# Fitting an antibody to the helices and loops of Immunity protein 30

A binding site that mixes aromatic rings, amides and charges poses a chemical problem: a binder has to cover the greasy patches without stranding polar groups away from water. Immunity protein 30 from Dysgonomonas macrotermitis presented such a surface, spread across helices and loops, and the binder here was an antibody Fv. All structures and binding outcomes below came from computation, and none was measured.

The target sequence, possibly a single domain of the protein: MTIEELINEYKQMTYVCSLIDYADMETVEQNNQAVNRMYEIIELIRNRKEKDEILEFSKLLDIEENRTDIWVAVQILEMLEVDNDTEEKALRIIKKDAETSTGMKYWLEDYSRKKDL

The starting antibody: VH: DVQLQESGPSLVKPSQTLSLTCSVTGDSIRVVIWSWIRKFPGNRLEYMGYVNASIYTYYNPSLKSRISITRDTSKNQYYLDLNSVTTEDTATYYCANHYMQYWGQGTLVTVSA VL: DIVLTQSPATLSVTPGNSVSLSCRASQSVGKKFHWYQQKSHESPRLLIKAASTLASGIPSRFSGSGSGTDFTLSINSVETEDFGMYFCQQITNKSITFGGGTKLEIK

Predicted starting complex, target first:
């Protein structure tokens, strides 16, 4: 699959995740499948080891629709080696979300601790 | 089959942080909603919180400033940290998946001076 | 917060008889409502999901009914292994709470 096809599929998966109702088992299952596919896409990109593809994928940090920027920010920092500019941008997105999300606040604290070690 | 196992100290002193680990086999923790629940003496259950991919969390309002649920996907583990414990935090602590179909065996944590 | 009130607190029954356990929600939860069983020294297990759907591996003598605020767990012909605690639970987008439990014990 081309990097463009992987990016388009990733965006479709964030849309599927946006439909979650935590009390509706079918939507939770669809969310879990979509999240699994998003991690598979990042694993494919990581294993191909093409810096241009990583930069192209990282342009999703500019897409706020369906919280795509937040999904990408978390997953690229967990799974990919990115340049300093990309890392800084991803962290800014997460820091902004952490102002209203306790879970993201704790994610940031854990991330910072692992980096200092 | 999914299996969950709690681990951590059985005795914690007041004002300390209670830290527990849930180890998961048979499924990946990065794609599923994972929960902590506790049972007090007297058989009352309290839902403590969940994490979904670190992007969405829920914490019971009664625990809000004291609780943290985090994960390490490389170890397939997720964690509970409960700060500033008192004797009222003495309970059996369980980890569970979403819809609580799979529960760990539970670990009793006693908070005592 | 949505409060779940279970009644009775204790229910004594002779094996072979049938029982019903009640749970009332302070606000409508539709069918976003579940039942759990916990026997002594065991972890809880899911019995009924979405008010009336039997969970995998649960005997057909268990059934659930209700919607909105009033929910019932029924056990036809109670067996000796059924004694223990029963908890109701609601899961909504705003909160997740358990009822206080009903102890089912031998008469």
């Amino acid at each position: 699959m081309t990097i463009e096809e992987l990016i388009n599929e990733y965006k479709q998966m964030t849309y599927v995740c946006s439909l979650i109702d935590y009390a509706d088992m079918e939507t939770v299952e669809q969310n879990n499948q979509a999240v699994n596919r998003m991690y598979e896409i990042i694993e494919l990109i990581r294993n191909r080891k093409e810096k241009d593809e990583i930069l192209e994928f990282s342009k999703l940090l500019d897409i706020e629709e369906n919280r795509t920027d937040i999904w990408v920010a978390v997953q690229i920092l967990e799974m990919l080696e990115v340049d300093n500019d990309t890392e800084e941008k991803a962290l800014r997105i997460i820091k902004k979300d952490a102002e209203t999300s306790t879970g993201m606040k704790y994610w940031l604290e854990d991330y910072s601790r692992k980096k200092d070690l | 089959d999914v299996q969950l196992q709690e681990s951590g100290p059985s005795l914690v002193k007041p004002s300390q942080t209670l830290s527990l680990t849930c180890s998961v086999t048979g499924d990946s923790i990065r794609v599923v909603i994972w929960s902590w629940i506790r049972k007090f003496p007297g058989n009352r259950l309290e839902y403590m919180g969940y994490v979904n991919a670190s992007i969405y969390t829920y914490y019971n309002p009664s625990l809000k400033s004291r609780i943290s649920i985090t994960r390490d996907t490389s170890k397939n583990q997720y964690y509970l940290d409960l700060n500033s414990v008192t004797t009222e935090d003495t309970a059996t602590y369980y980890c569970a998946n979403h819809y609580m179909q799979y529960w760990g065996q539970g670990t009793l944590v006693t908070v005592s001076a | 917060d949505i409060v779940l009130t279970q009644s009775p607190a204790t229910l004594s029954v002779t094996p072979g008889n049938s029982v019903s356990l009640s749970c009332r929600a302070s606000q409508s939860v539709g069918k976003k409502f579940h039942w759990y069983q916990q026997k002594s020294h065991e972890s809880p297990r899911l019995l009924i999901k979405a008010a009336s759907t039997l969970a995998s591996g649960i005997p057909s003598r268990f059934s659930g009914s209700g919607s909105g605020t009033d929910f019932t767990l029924s056990i036809n012909s109670v067996e000796t292994e059924d004694f223990g605690m029963y908890f109701c639970q609601q899961i909504t987008n705003k909160s997740i709470t358990f009822g206080g439990g009903t102890k089912l014990e031998i008469k």

Residues are numbered sequentially along each chain, without an antibody numbering scheme. Each round was built on and compared with the template, the best design up to that point.

## CDR-H2 and the light-chain edge

Round 1 paired heavy-chain Y56S with light-chain N93I and was predicted to weaken binding. Heavy-chain Tyr56 had lain against the target's Arg67 and hydrogen-bonded to it, whereas light-chain Asn93 only grazed the target loop from Asp21 to Ala23. The variant could not be placed reliably. Losing the ring was a plausible cause, though the two effects could not be separated.

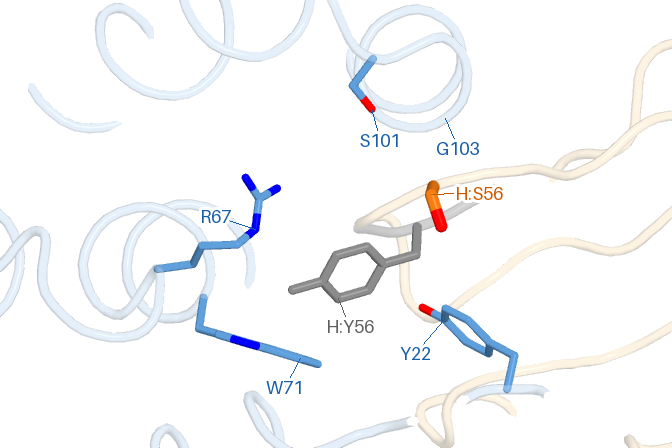
Heavy-chain Y56S near the target's Tyr22, Arg67 and Trp71, with the old side chain gray, the new one orange and target residues blue. In every panel, a dashed line is a polar contact in that particular model; some don't hold up in repeat predictions, and the text doesn't count them.

In round 2, heavy-chain S54G with light-chain T92S was computed to be unfavorable. Heavy-chain Ser54 had rested on the target's Trp107, and light-chain Thr92 had brushed target Ala23. No dependable binding geometry emerged. Both substitutions removed material, and glycine may also have loosened CDR-H2, but neither could be blamed alone.

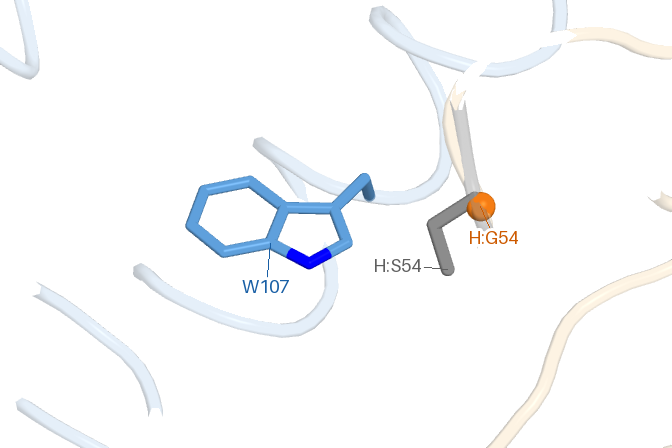
Heavy-chain S54G beside the target's Trp107.

The calculation disfavored heavy-chain Y50S in round 3. This CDR-H2 tyrosine had packed against the target's Tyr22, and without it the model found no convincing fit. Serine kept a hydroxyl but was probably too small to cover an aromatic neighbor.

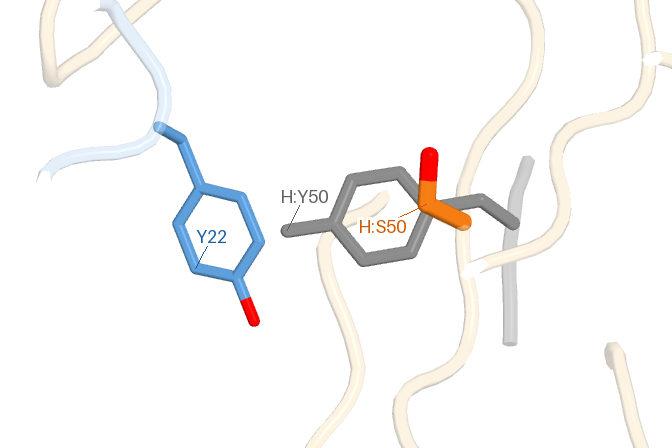
Heavy-chain Y50S beside the target's Tyr22.

Round 4 tried light-chain K32L, which was predicted to weaken binding. The CDR-L1 lysine had formed a salt bridge with the target's Asp21 while touching Ala23. Leucine could offer hydrocarbon but no charge, which may explain why the modelled complex became uncertain. The starting design remained the template.

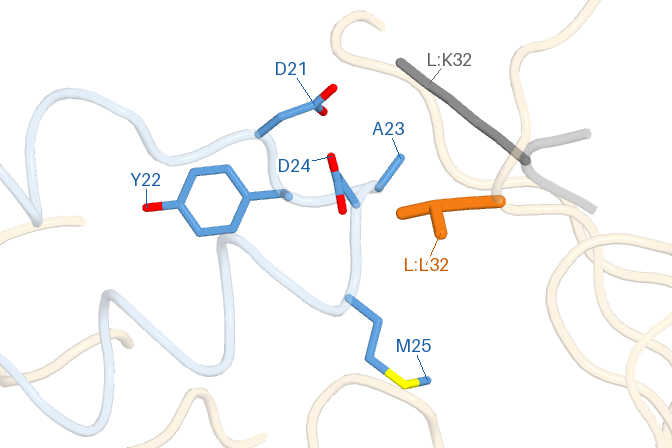
Light-chain K32L, laid onto the earlier design's pose, near target residues Asp21 to Met25.

## Heavy-chain loops on the helices, and CDR-L3

Heavy-chain N52D, in round 5, was predicted to strengthen binding greatly. Aspartate kept the hydrogen bond that asparagine had made to the target's Tyr22, and a carboxylate can be a stronger acceptor than an amide. The surroundings shifted too: heavy-chain Arg30 gained a salt bridge to target Glu43, Ala53 reached target Val35, and Ser54 took up contact with target Trp71 as Ile55 lost it. The gain may have reflected both the hydrogen bond and this reseating. The variant became the template.

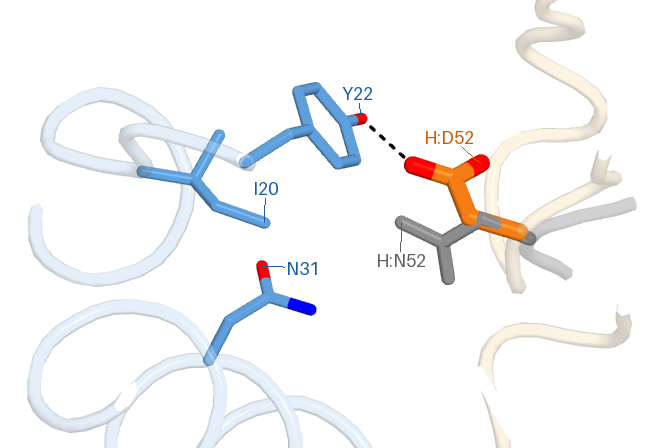
Heavy-chain N52D among the target's Ile20, Tyr22 and Asn31.

Round 6 introduced heavy-chain S54M and was disfavored by the calculation. Methionine spread beyond the target's Trp71 to Arg67 and Ile70, and new contacts appeared elsewhere. However, heavy-chain Arg30 and Arg71 lost their salt bridges to target Glu43 and Glu78, and heavy-chain Tyr56 left target Tyr22. The longer side chain seemed to buy local packing at its neighbors' expense.

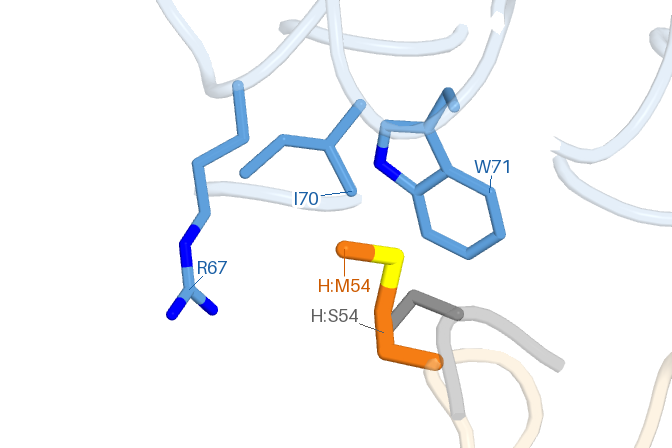
Heavy-chain S54M with the target's Arg67, Ile70 and Trp71.

Light-chain T92Y, in round 7, was computed to be strongly unfavorable. The CDR-L3 threonine had only skimmed the target's Ala23, and the variant had no trustworthy placement. So little lost contact could not explain the drop, although a bulky ring might have crowded this edge.

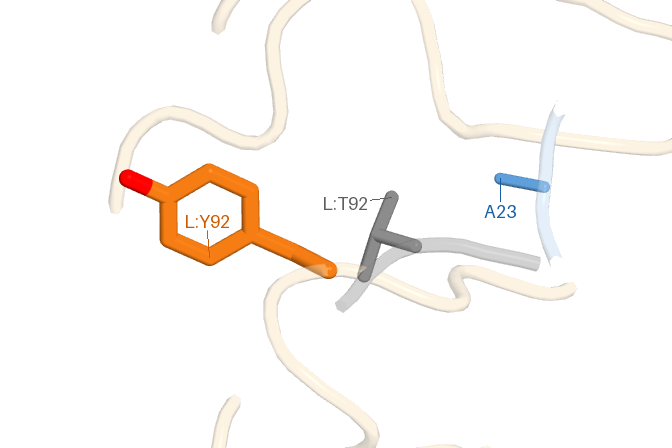
Light-chain T92Y near the target's Ala23.

In round 8, heavy-chain V31Q was predicted to weaken binding sharply. The CDR-H1 valine had lain across the target's Asn32, Val35 and Asn36. Glutamine hydrogen-bonded to Asn36 but let go of the other two, while heavy-chain Ala53 and Tyr56 lost target Trp71 and Tyr22, respectively. The new hydrogen bond apparently did not repay the lost packing.

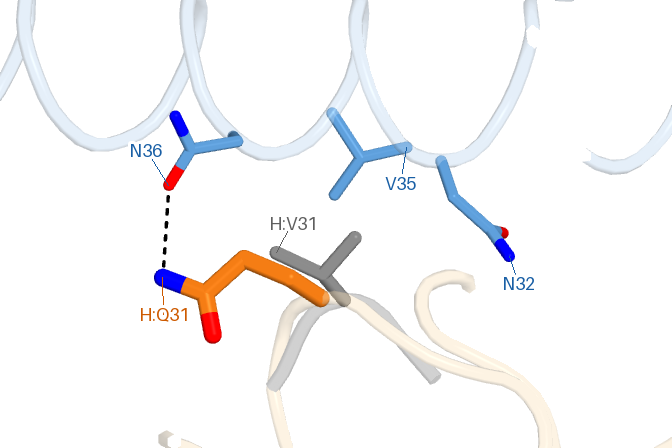
Heavy-chain V31Q against the target's Asn32, Val35 and Asn36.

## The third CDRs at the target loop

The calculation disfavored round 9's heavy-chain Y99V. This CDR-H3 tyrosine had hydrogen-bonded to the target backbone from Tyr22 to Met25 and packed against Met25 and Val28. Valine preserved the packing but had no side-chain group for hydrogen bonding, a likely source of the penalty. Heavy-chain Arg71 also lost its salt bridge to target Glu78.

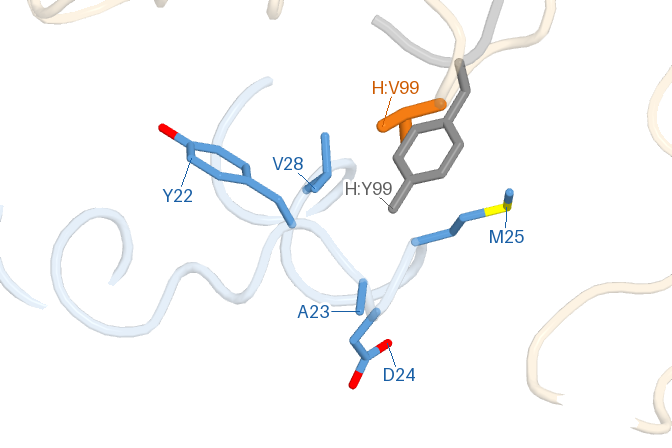
Heavy-chain Y99V beside the target's Tyr22 to Met25 and Val28.

Round 10 made light-chain I91V, with a large predicted loss of binding. The CDR-L3 isoleucine had sat against the target's Ala23, and the shortened variant could not be positioned with confidence. Removing a single carbon may have spoiled a snug fit, but the contacts did not account for so large an effect.

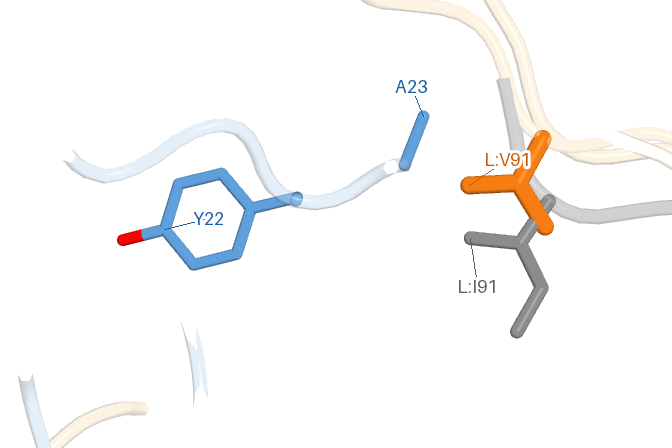
Light-chain I91V near the target's Tyr22 and Ala23.

Heavy-chain Y99R was strongly disfavored by the calculation in round 11. Tyrosine's backbone hydrogen bonds and its packing on target Met25 and Val28 gave way to an unresolved binding geometry. Arginine can donate hydrogen bonds, but its long, flexible, charged side chain probably suited this partly greasy spot poorly. The N52D design stayed the template.

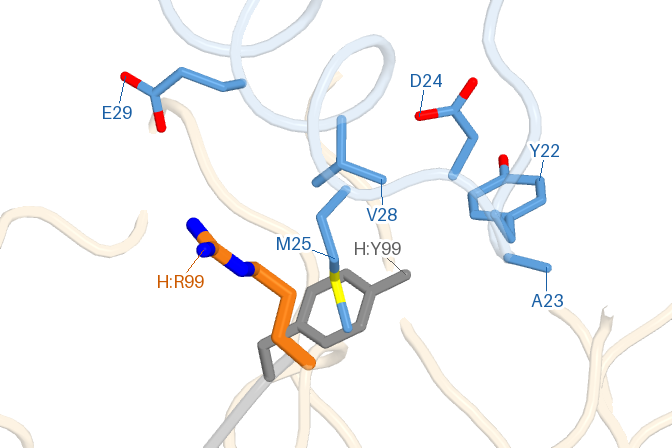
Heavy-chain Y99R near the target's Tyr22 to Met25, Val28 and Glu29.

## Across the heavy-chain face

In round 12, heavy-chain V31E was computed to be favorable. Unlike the similarly sized glutamine, glutamate retained valine's contacts with the target's Asn32, Val35 and Asn36. Elsewhere, light-chain Asn93 gained a hydrogen bond to target Asp21, heavy-chain Tyr99 touched target Asp24, and heavy-chain Asp72 was no longer close to the like-charged target Asp110. These adjustments may have helped, though the contacts left it unclear why acid and amide differed so much. V31E joined N52D in the template.

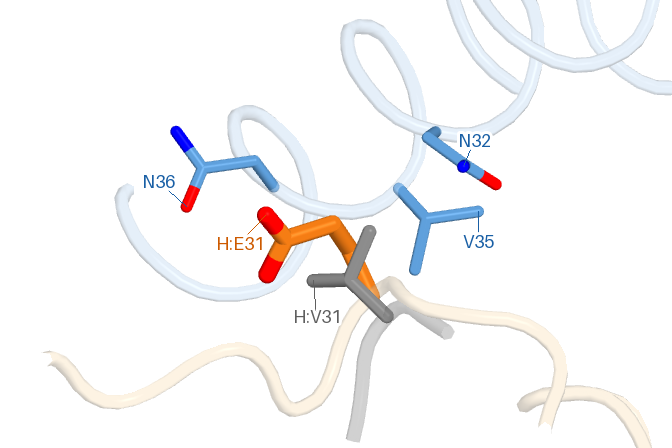
Heavy-chain V31E against the target's Asn32, Val35 and Asn36.

Round 13 brought heavy-chain S54Y, which was predicted to weaken binding substantially. In this template, serine had hydrogen-bonded to the target's Arg67 and touched Trp71, whereas tyrosine lay against Trp107. Heavy-chain Ile55 picked up target Trp71 but lost Val74, Gly103 and Met104, and heavy-chain Asp72 again approached target Asp110. As with methionine, added bulk appeared to disturb the surrounding fit.

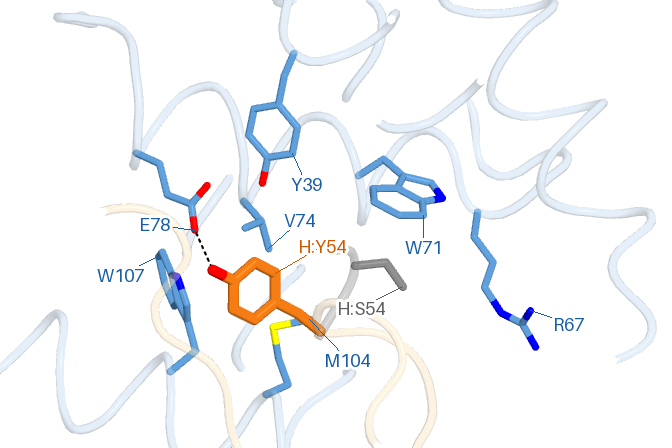
Heavy-chain S54Y among target residues including Arg67, Trp71, Val74, Met104 and Trp107.

Heavy-chain Y99H with light-chain N93D left predicted binding essentially unchanged in round 14. Histidine kept the hydrogen bond to the target's Tyr22 backbone, lost tyrosine's others, and packed against Ala23, Met25 and Val28. Light-chain Asp93 gave up asparagine's hydrogen bond to target Asp21 and found no stable partner, as might be expected between acids. A polar ring thus seemed tolerable at heavy-chain position 99, although the two effects could have offset each other. Neither substitution was carried forward.

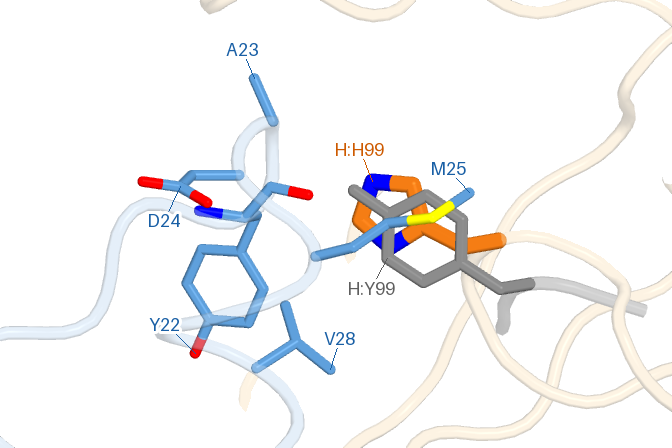
Heavy-chain Y99H beside the target's Tyr22 to Met25 and Val28.

Round 15 combined heavy-chain D52E and Y56F, a pair favored by the calculation. The longer glutamate kept the hydrogen bond to the target's Tyr22, packed against it, and added a hydrogen bond to Asn31. Where heavy-chain Tyr56 had rested on target Tyr22, phenylalanine lay against Arg67, Ile70 and Trp71, a setting that could suit a ring without a hydroxyl. Nearby, heavy-chain Ser54 hydrogen-bonded to target Glu78 and Thr57 to the Gly103 backbone. Heavy-chain Ile55 replaced Ser54 on target Trp71 while losing Gly103 and Trp107. Both substitutions entered the template, and neither could be credited separately.

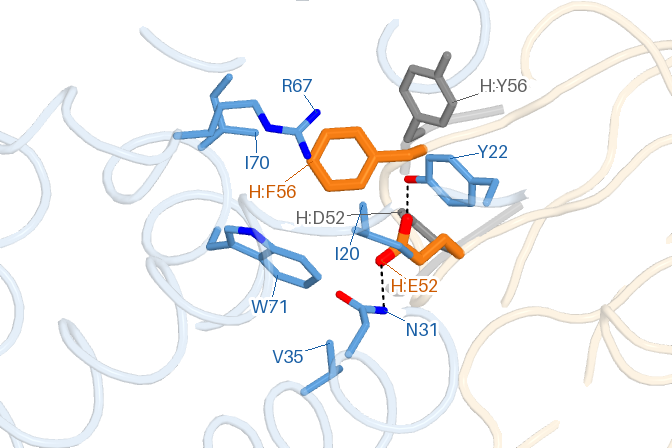
Heavy-chain D52E and Y56F with target residues including Tyr22, Asn31, Arg67, Ile70 and Trp71.

## The whole interface

The round 15 design was the best overall, with a confidently modelled interface and much stronger predicted binding than the start. It carried heavy-chain Glu31, Glu52 and Phe56, with the light chain unchanged.

Its sequence: VH: DVQLQESGPSLVKPSQTLSLTCSVTGDSIREVIWSWIRKFPGNRLEYMGYVEASIFTYYNPSLKSRISITRDTSKNQYYLDLNSVTTEDTATYYCANHYMQYWGQGTLVTVSA VL: DIVLTQSPATLSVTPGNSVSLSCRASQSVGKKFHWYQQKSHESPRLLIKAASTLASGIPSRFSGSGSGTDFTLSINSVETEDFGMYFCQQITNKSITFGGGTKLEIK

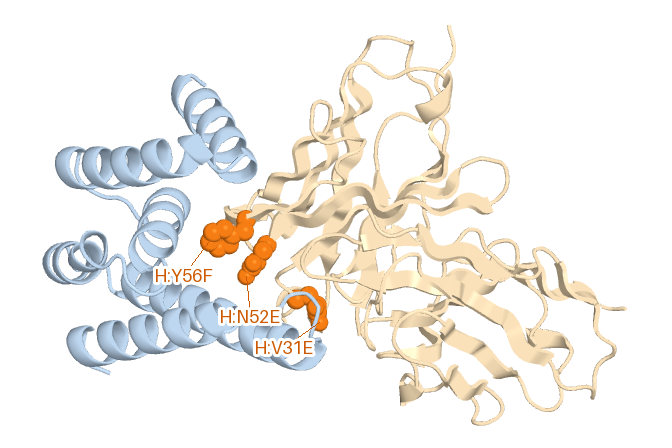
The whole final complex, with the target pale blue, the binder pale orange and side chains that differ from the start as orange spheres.

Around the target's Tyr22, the predictions favored an aromatic ring at heavy-chain position 50 and an acid at 52. Along the neighboring helix they favored glutamate at heavy-chain 31, which ended up hydrogen-bonded to target Asn32. The patch around target Trp71 was best covered with a small serine at heavy-chain 54 beside hydrophobic Ile55 and Phe56, although the phenylalanine was only tested together with Glu52.

At the target loop, the calculations preferred light-chain Lys32 opposite Asp21, light-chain Ile91 against Ala23, and a polar aromatic at heavy-chain 99 over Met25 and Val28. They argued against bulk at heavy-chain 54 or light-chain 92, glutamine at heavy-chain 31, valine or arginine at heavy-chain 99, trimming heavy-chain Tyr50 or light-chain Ile91, and replacing light-chain Lys32 with an uncharged leucine.